# Tuning a minibinder against a halobacterial protein

The surface this binder covers is a set of beta strands edged by loops, where charged and polar side chains lie among histidine and tyrosine rings. It belongs to a twin-arginine translocation signal domain-containing protein from Halobacteria.

Target sequence: MMPSRRTFLRSGGIAAIGGLAGCLTDDTEPKAVIEHIRLENHRRETGYVFTVRILEEDEVLFEEIRELGAAGEGKAYADFESPLSSPGQYTIQVDVDGDSANVDTQSLISESKECLRLQFYLGASTLHHEHTSYGCE

Starting minibinder, 70 residues: QSLLDYFVDRFSFFGGEGKLSIEKQAEILIEIMRKAKSRKEFEKLLRSSDIPALKKHVALFGSNYEVYAN

Backbone model:
Amino acid sequence: MMPSRRTFLRSGGIAAIGGLAGCLTDDTEPKAVIEHIRLENHRRETGYVFTVRILEEDEVLFEEIRELGAAGEGKAYADFESPLSSPGQYTIQVDVDGDSANVDTQSLISESKECLRLQFYLGASTLHHEHTSYGCE
Amino acid sequence: QSLLDYFVDRFSFFGGEGKLSIEKQAEILIEIMRKAKSRKEFEKLLRSSDIPALKKHVALFGSNYEVYAN
């Protein structure tokens, strides 16, 4: 049945033009485990209201609001440990007083470093963020 | 809450890098903070440090300087 292999190859050529090749190269997408999000207010003059959201494909899966006091106070930070129970591909949004940060977890992780700790801090001029990624065990 | 405990937590949050203990790294950070006369000088000293965590998070620790160095 060798002629059927050549006919299949011709049909396979059309099926393999972009979709199949794309699917094969996309199998290595890691999924993030968000272990910890920390918020800090580094402004000493007043408190601010922080809003944290975690989204998957525009669906809000986690939302928390915290009023953080002026910097140097014991209530100038907040912690969210393991805010989601599942690995995934997430966007983390933090909003403070008209400033916002938007972080895609896929830009921060790799196959061997799927766990994330993130910090967002309101500095003198704007909202900043930093992260570390590591193997989950 | 002591300043040392705060910075130990800081380094622990990011997992700490290098060969020195997290406590020793926090002590060195505080020593540099006490030596520096401005945020600009503090950040310059951090960038010249041999401690990877200090060089990696200069902006964060510079922001902490504004809070705790007064």

Two binder helices supply most of the starting contacts. From helix 1, Y6, D9, R10, F13 and F14 meet the strands around target R38, E40, Q119 and T132. From helix 5, L60, S63 and V67 cover target Y121, H42 and A71.

All structures and outcomes here are computed predictions, and none comes from an experiment. Each trial mutates the best design so far, called the reference, and is compared with it. Mutations always refer to the binder.

## 1. R10->N + N64->F

Once R10->N + N64->F is in place, the binder is predicted to hold the target about as before. R10 makes a salt bridge with target E40 and a hydrogen bond to Q119, but lies against the target's positive R38. N10 hardly reaches them, so lost attraction and relieved repulsion may cancel. Binder position 64 only grazes the target either way. The starting design remains the reference.

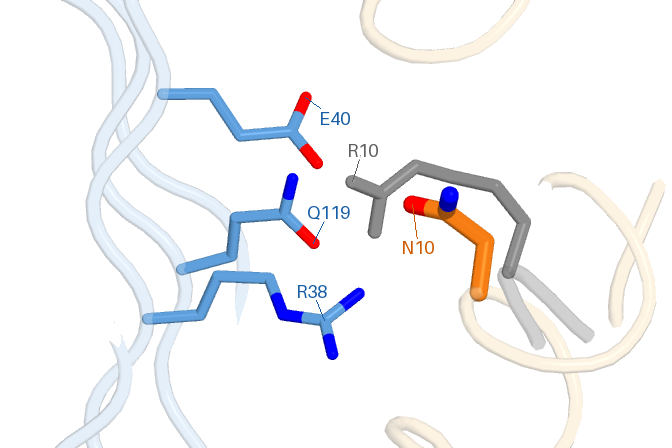
R10->N beside target R38, E40 and Q119, with the old side chain gray, the new one orange and target residues blue. Only one of the repeated predictions is pictured each time, with dashes for its possible hydrogen bonds; some don't hold up in repeat predictions, and the text doesn't count them.

## 2. N70->W

The mutation under test is N70->W, and it yields a far looser predicted binder than the reference. The terminal N70 only brushes target R44. The tryptophan variant cannot be placed reliably, so contacts do not explain the loss. N70 stays.

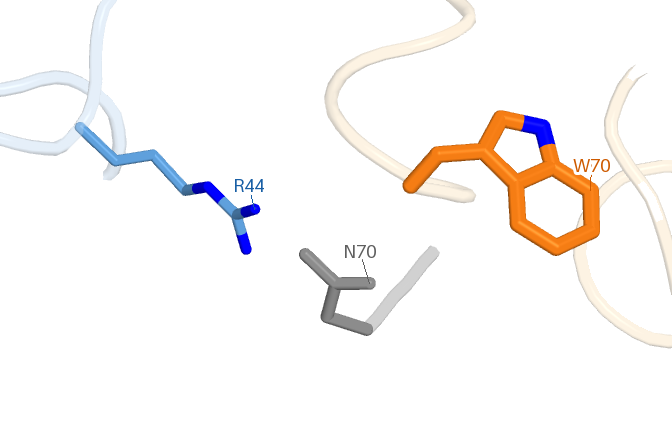
N70->W near target R44, with the variant laid onto the earlier design's pose.

## 3. R10->Q + S12->R

Predicted binding for R10->Q + S12->R is far better than that of the reference. Q10 gives up the salt bridge to target E40, keeps the hydrogen bond to Q119 and adds one to R38. Binder Y6 now rests against target E40, and binder F14 against target Q119.

A neutral amide both donates and accepts hydrogen bonds, which plausibly suits this patch of mixed charge. Position 12 has no lasting target contact before or after, though its contribution is not isolated. Both mutations enter the reference.

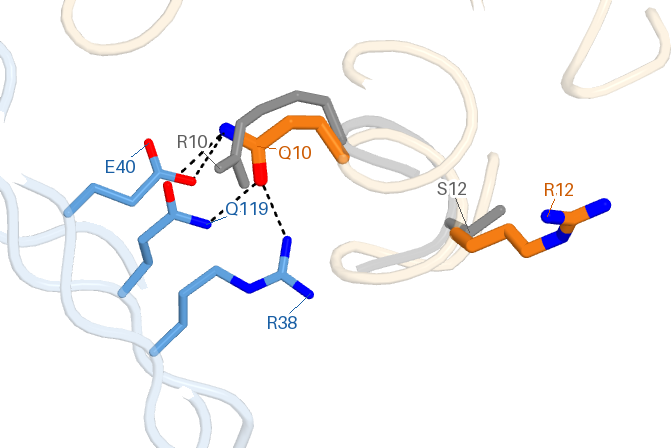
R10->Q + S12->R, with target R38, E40 and Q119.

## 4. F13->Y

With F13->Y in place, the binder is expected to bind far more loosely. F13 lies against target H36, R38, R117, L118 and Q119, whereas tyrosine loses L118 and Q119. Binder D9 also loses its salt bridge, and Q10 its hydrogen bonds. The added hydroxyl seems to fit poorly and unsettle its neighbours, so F13 stays.

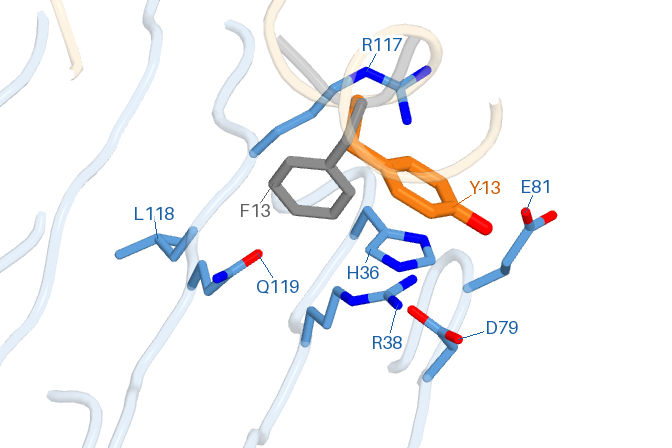
F13->Y among target H36, R38, R117, L118 and Q119.

## 5. L60->E

Here L60->E is evaluated, and modelled binding is far weaker than for the reference. L60 sits against target Q119, Y121 and E130, with a backbone hydrogen bond to Y121. The variant has no dependable pose, but a negative charge beside target E130 and the loss of hydrophobic packing are plausible causes. L60 is retained.

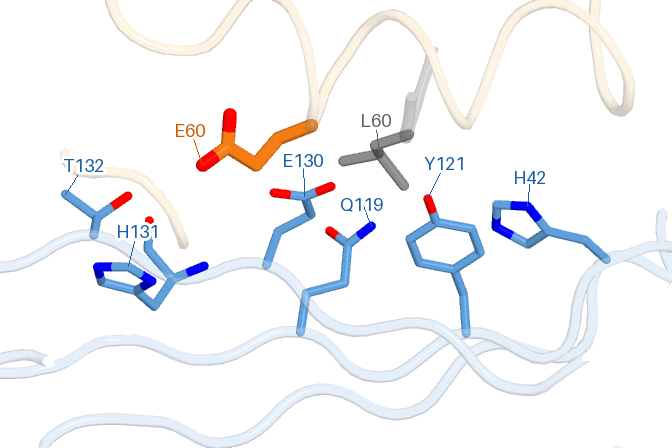
L60->E near target Q119, Y121 and E130.

## 6. F14->W

Computed affinity for F14->W is better than that of the reference. Both rings contact target Q119, E130, H131 and T132, and the larger indole may cover them more fully. Target E130 gains packing from binder H57, while binder L60 trades its packing there for a backbone hydrogen bond. Binder Q10 loses its bond to target R38. W14 joins the reference.

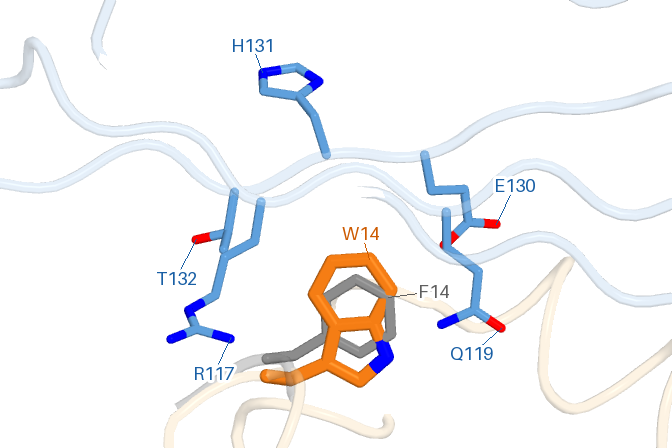
F14->W against target Q119, E130, H131 and T132.

## 7. Q10->N

Once Q10->N is made, predicted binding is far looser. In the current reference, Q10 hydrogen-bonds to target E40 and Q119. Asparagine carries the same amide one methylene closer to the backbone and scarcely touches either, which suggests that reach matters. Binder Y6 and H57 lose packing too. Q10 stays.

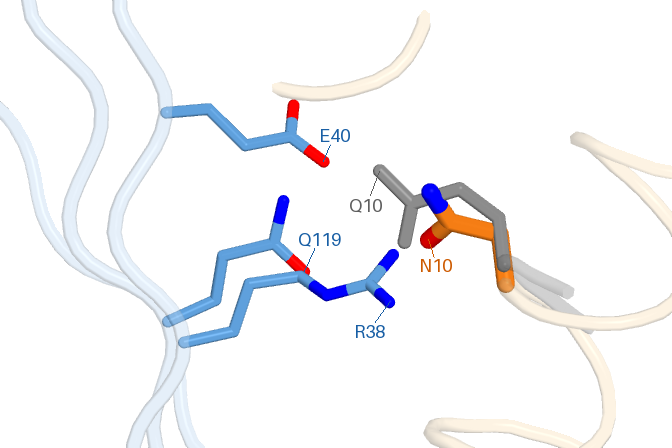
Q10->N beside target R38, E40 and Q119.

## 8. D9->S

The mutation evaluated is D9->S, and the binder is predicted to be about as tight as the reference. The salt bridge from D9 to target R38 becomes a hydrogen bond from serine, so a neutral polar contact appears sufficient. Without a gain, the reference keeps D9.

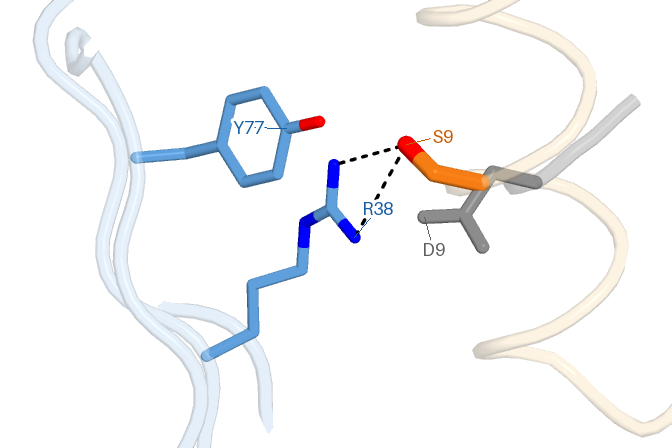
D9->S with target R38 and Y77.

## 9. L60->F

Expected binding for L60->F roughly equals that of the reference. Phenylalanine preserves leucine's backbone hydrogen bonds and its packing against target Q119 and Y121, and extends to E40 and H42. The site apparently has room for a ring, but the extra contact brings no clear benefit. L60 remains.

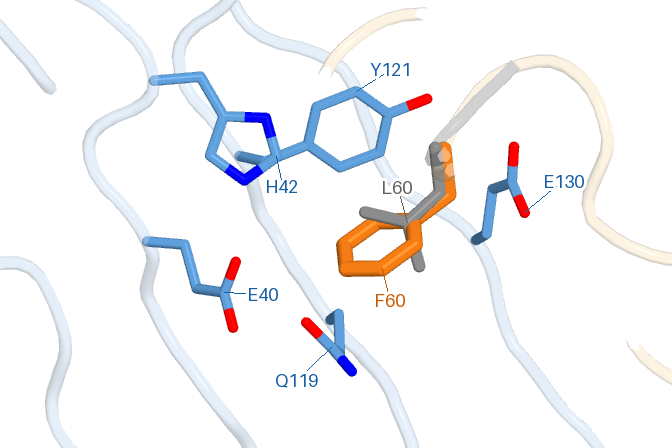
L60->F among target E40, H42, Q119, Y121 and E130.

## 10. Y6->H + S63->T

With Y6->H + S63->T introduced, the modelled binder holds far more loosely. Y6 leans on target E40 and hydrogen-bonds to it, while the shorter histidine hardly reaches it. T63 keeps serine's hydrogen bond to target H42 and its packing against H42 and Y121. The contacts point toward position 6, although neither mutation is tested alone. Both are dropped.

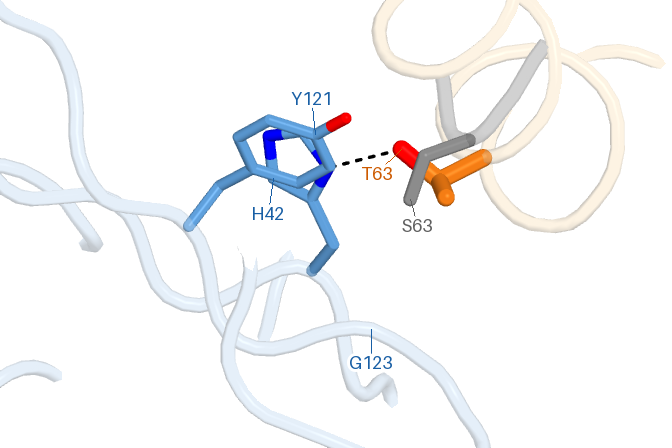
S63->T beside target H42, Y121 and G123.

## 11. N64->L + E66->D

This trial tests N64->L + E66->D, giving a predicted binder about as tight as the reference. L64 settles against target H42, which asparagine only skims, and either acid at position 66 stays at the fringe of target R44. These helix 5 positions seem peripheral, and neither mutation is kept.

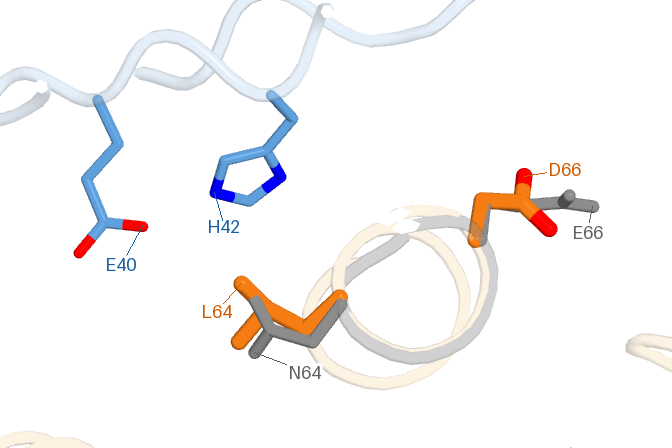
N64->L + E66->D, with target E40 and H42.

## 12. D9->S + A59->K

Predicted affinity for D9->S + A59->K is about level with the reference. S9 again replaces the salt bridge to target R38 with a hydrogen bond. Where A59 scarcely meets target Y121 and E130, the long lysine reaches H128, lying against it and forming a hydrogen bond. That contact brings the pair no net gain, and the reference stands.

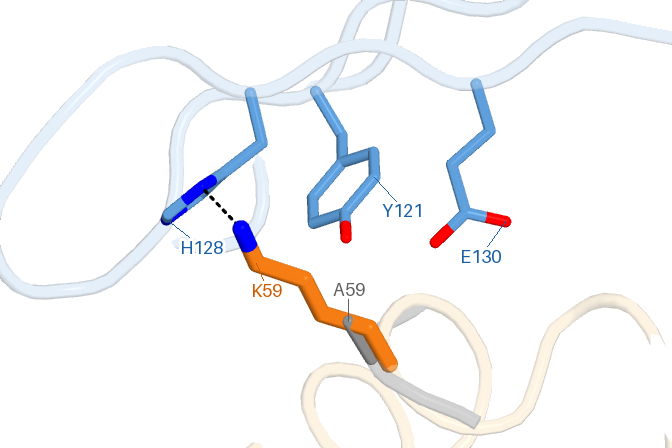
A59->K near target Y121, H128 and E130.

## 13. V67->E

Once V67->E is introduced, the binder is expected to bind more loosely. V67 nestles against target loop residues H42, R44 and A71. Glutamate keeps the backbone hydrogen bond to target R44 but loses the packing against it, and no salt bridge appears despite their opposite charges. Compact nonpolar contact may suit these loops better. V67 stays.

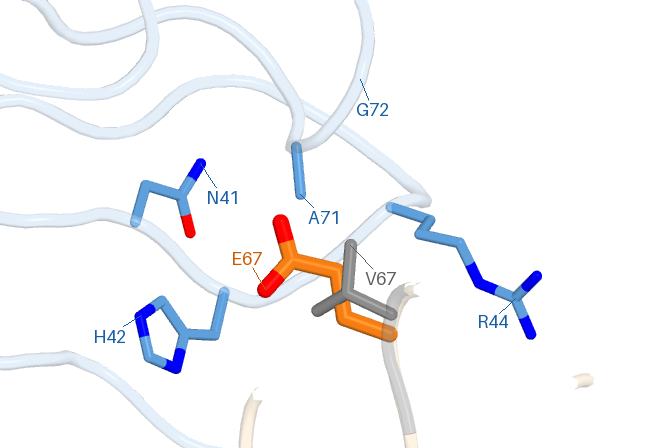
V67->E among target H42, R44, A71 and G72.

## 14. W14->H

Under evaluation is W14->H, which makes a far looser predicted binder than the reference. Histidine exchanges tryptophan's packing across target Q119, E130, H131 and T132 for hydrogen bonds to Q119 and T132. Binder Q10 loses its bond to target E40, and binder H57 its packing against target E130. Broad coverage seems worth more here than added polar bonds, and W14 is retained.

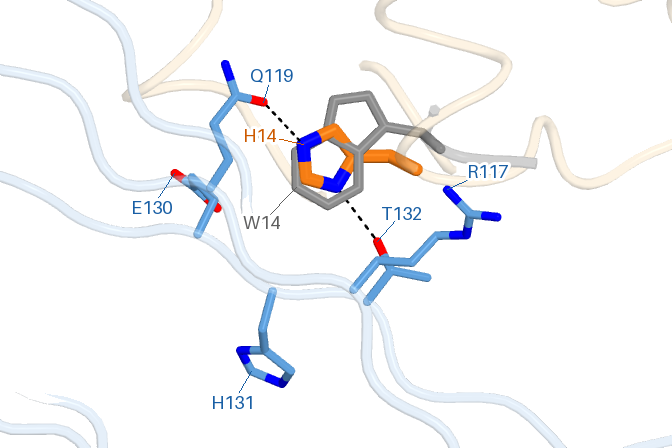
W14->H against target Q119, E130, H131 and T132.

## 15. Q10->N + E66->D

Computed binding for Q10->N + E66->D is far worse than that of the reference. N10 again loses the hydrogen bonds to target E40 and Q119, while position 66 still only brushes target R44. Since Q10->N alone causes a large loss in trial 7, it probably accounts for this one. Neither mutation is kept.

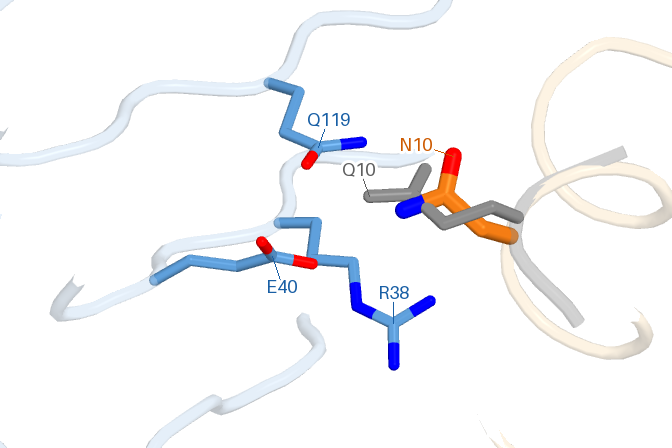
Q10->N with target R38, E40 and Q119.

## 16. Q10->R + W14->F

With Q10->R + W14->F in place, predicted binding is far looser. R10 recovers its salt bridge to target E40 but again brings positive charge close to R38, and F14 holds no steady contact where tryptophan packs broadly. This variant is the starting design plus S12->R, so R12 alone does not appear to deliver the earlier gains. The reference is unchanged.

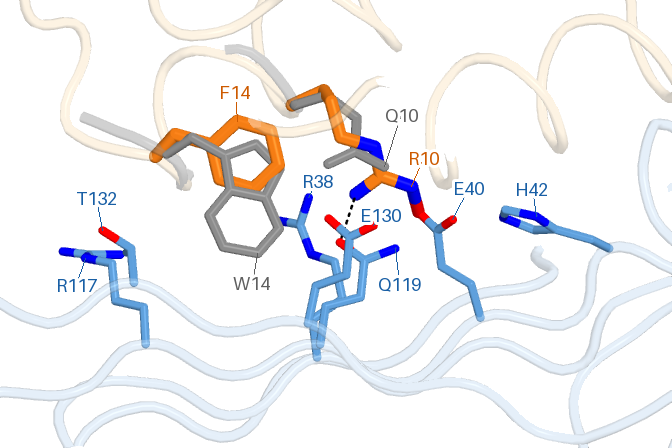
Q10->R + W14->F, with target R38, E40, Q119, E130 and T132.

## 17. V67->W

Here the mutation is V67->W, and the modelled binder is looser than the reference. Tryptophan retains valine's contacts with target H42, R44 and A71 and adds G72, while binder N70 gains a backbone hydrogen bond to target R44. These contacts do not explain the decline. V67 remains.

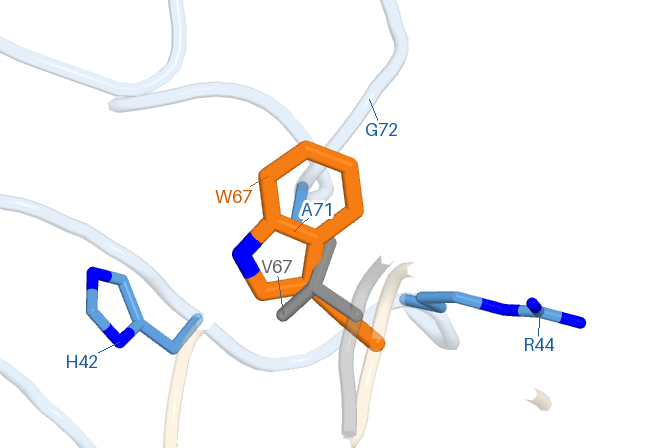
V67->W among target H42, R44, A71 and G72.

## 18. D9->S + S48->K

Expected affinity for D9->S + S48->K about matches that of the reference. S9 once more substitutes a hydrogen bond for the salt bridge to target R38. Position 48, in binder helix 3, makes no persistent target contact as serine or lysine. Neither mutation is carried forward.

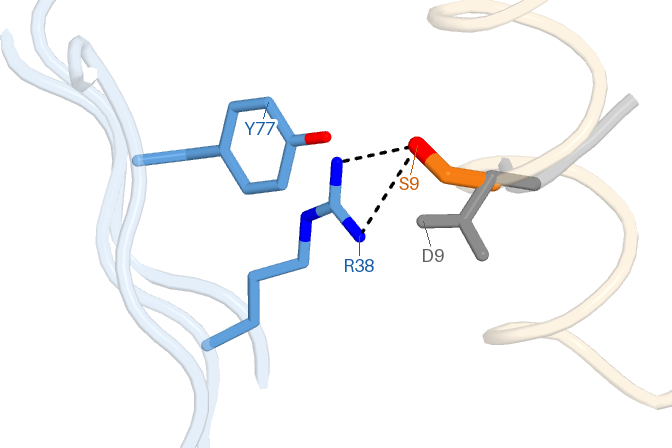
D9->S beside target R38 and Y77.

## 19. W14->Y + L60->W

Once W14->Y + L60->W is made, the binder is predicted to bind far more loosely. Y14 offers a hydrogen bond to target Q119 in place of tryptophan's broad packing. W60 adds contacts with target E40 and H42 but loses the backbone hydrogen bond to Y121. Binder Y6 also loses its packing against target E40, and binder Q10 its bond to target Q119. Either mutation could be responsible, and both are dropped.

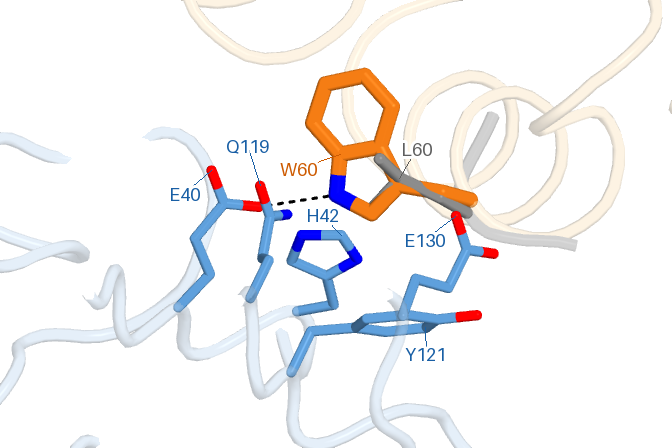
L60->W among target E40, H42, Q119, Y121 and E130.

## What this target wants from a binder

The best design is the reference from trial 6, carrying R10->Q + S12->R + F14->W. It is predicted to bind far better than the start, and its interface is modelled with confidence.

Final sequence: QSLLDYFVDQFRFWGGEGKLSIEKQAEILIEIMRKAKSRKEFEKLLRSSDIPALKKHVALFGSNYEVYAN

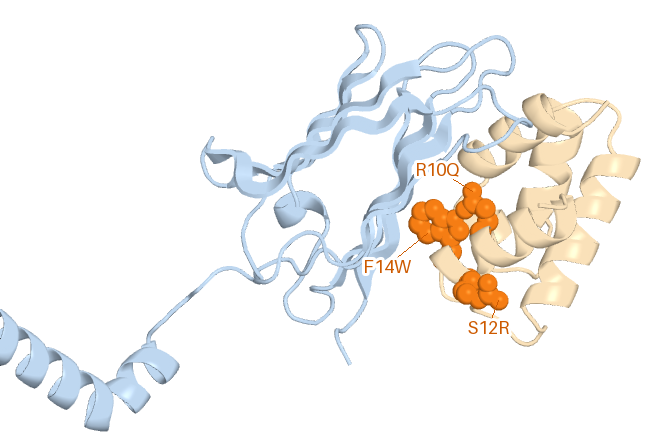
The final complex, with the target pale blue, the binder pale orange and side chains that differ from the start as orange spheres.

On binder helix 1, the predictions favor glutamine at position 10, a neutral side chain long enough to bond with target E40 and Q119 without repelling R38. They favor phenylalanine at 13 and tryptophan at 14, whose ring faces cover the strands even though the target residues there are mostly polar. Tyrosine at 6 is probably worth keeping, although the evidence comes from a paired mutation. Position 9 accepts either aspartate or serine as a partner for target R38.

On binder helix 5, the predictions favor leucine or phenylalanine at 60, against target Y121, and a compact valine at 67, against the target's loops. Binder H57 and S63 add hydrogen bonds to target E130 and H42, respectively, but their individual worth is untested. The paired mutations at binder positions 48, 59, 64 and 66 offer no gain.

The predictions argue against asparagine or arginine at 10, a hydroxyl on the ring at 13, a smaller ring at 14, glutamate at 60 or 67, and tryptophan at 67 or 70. Added contacts alone do not reliably improve predicted binding on this surface, which favors side chains matched to each site in length, shape and charge.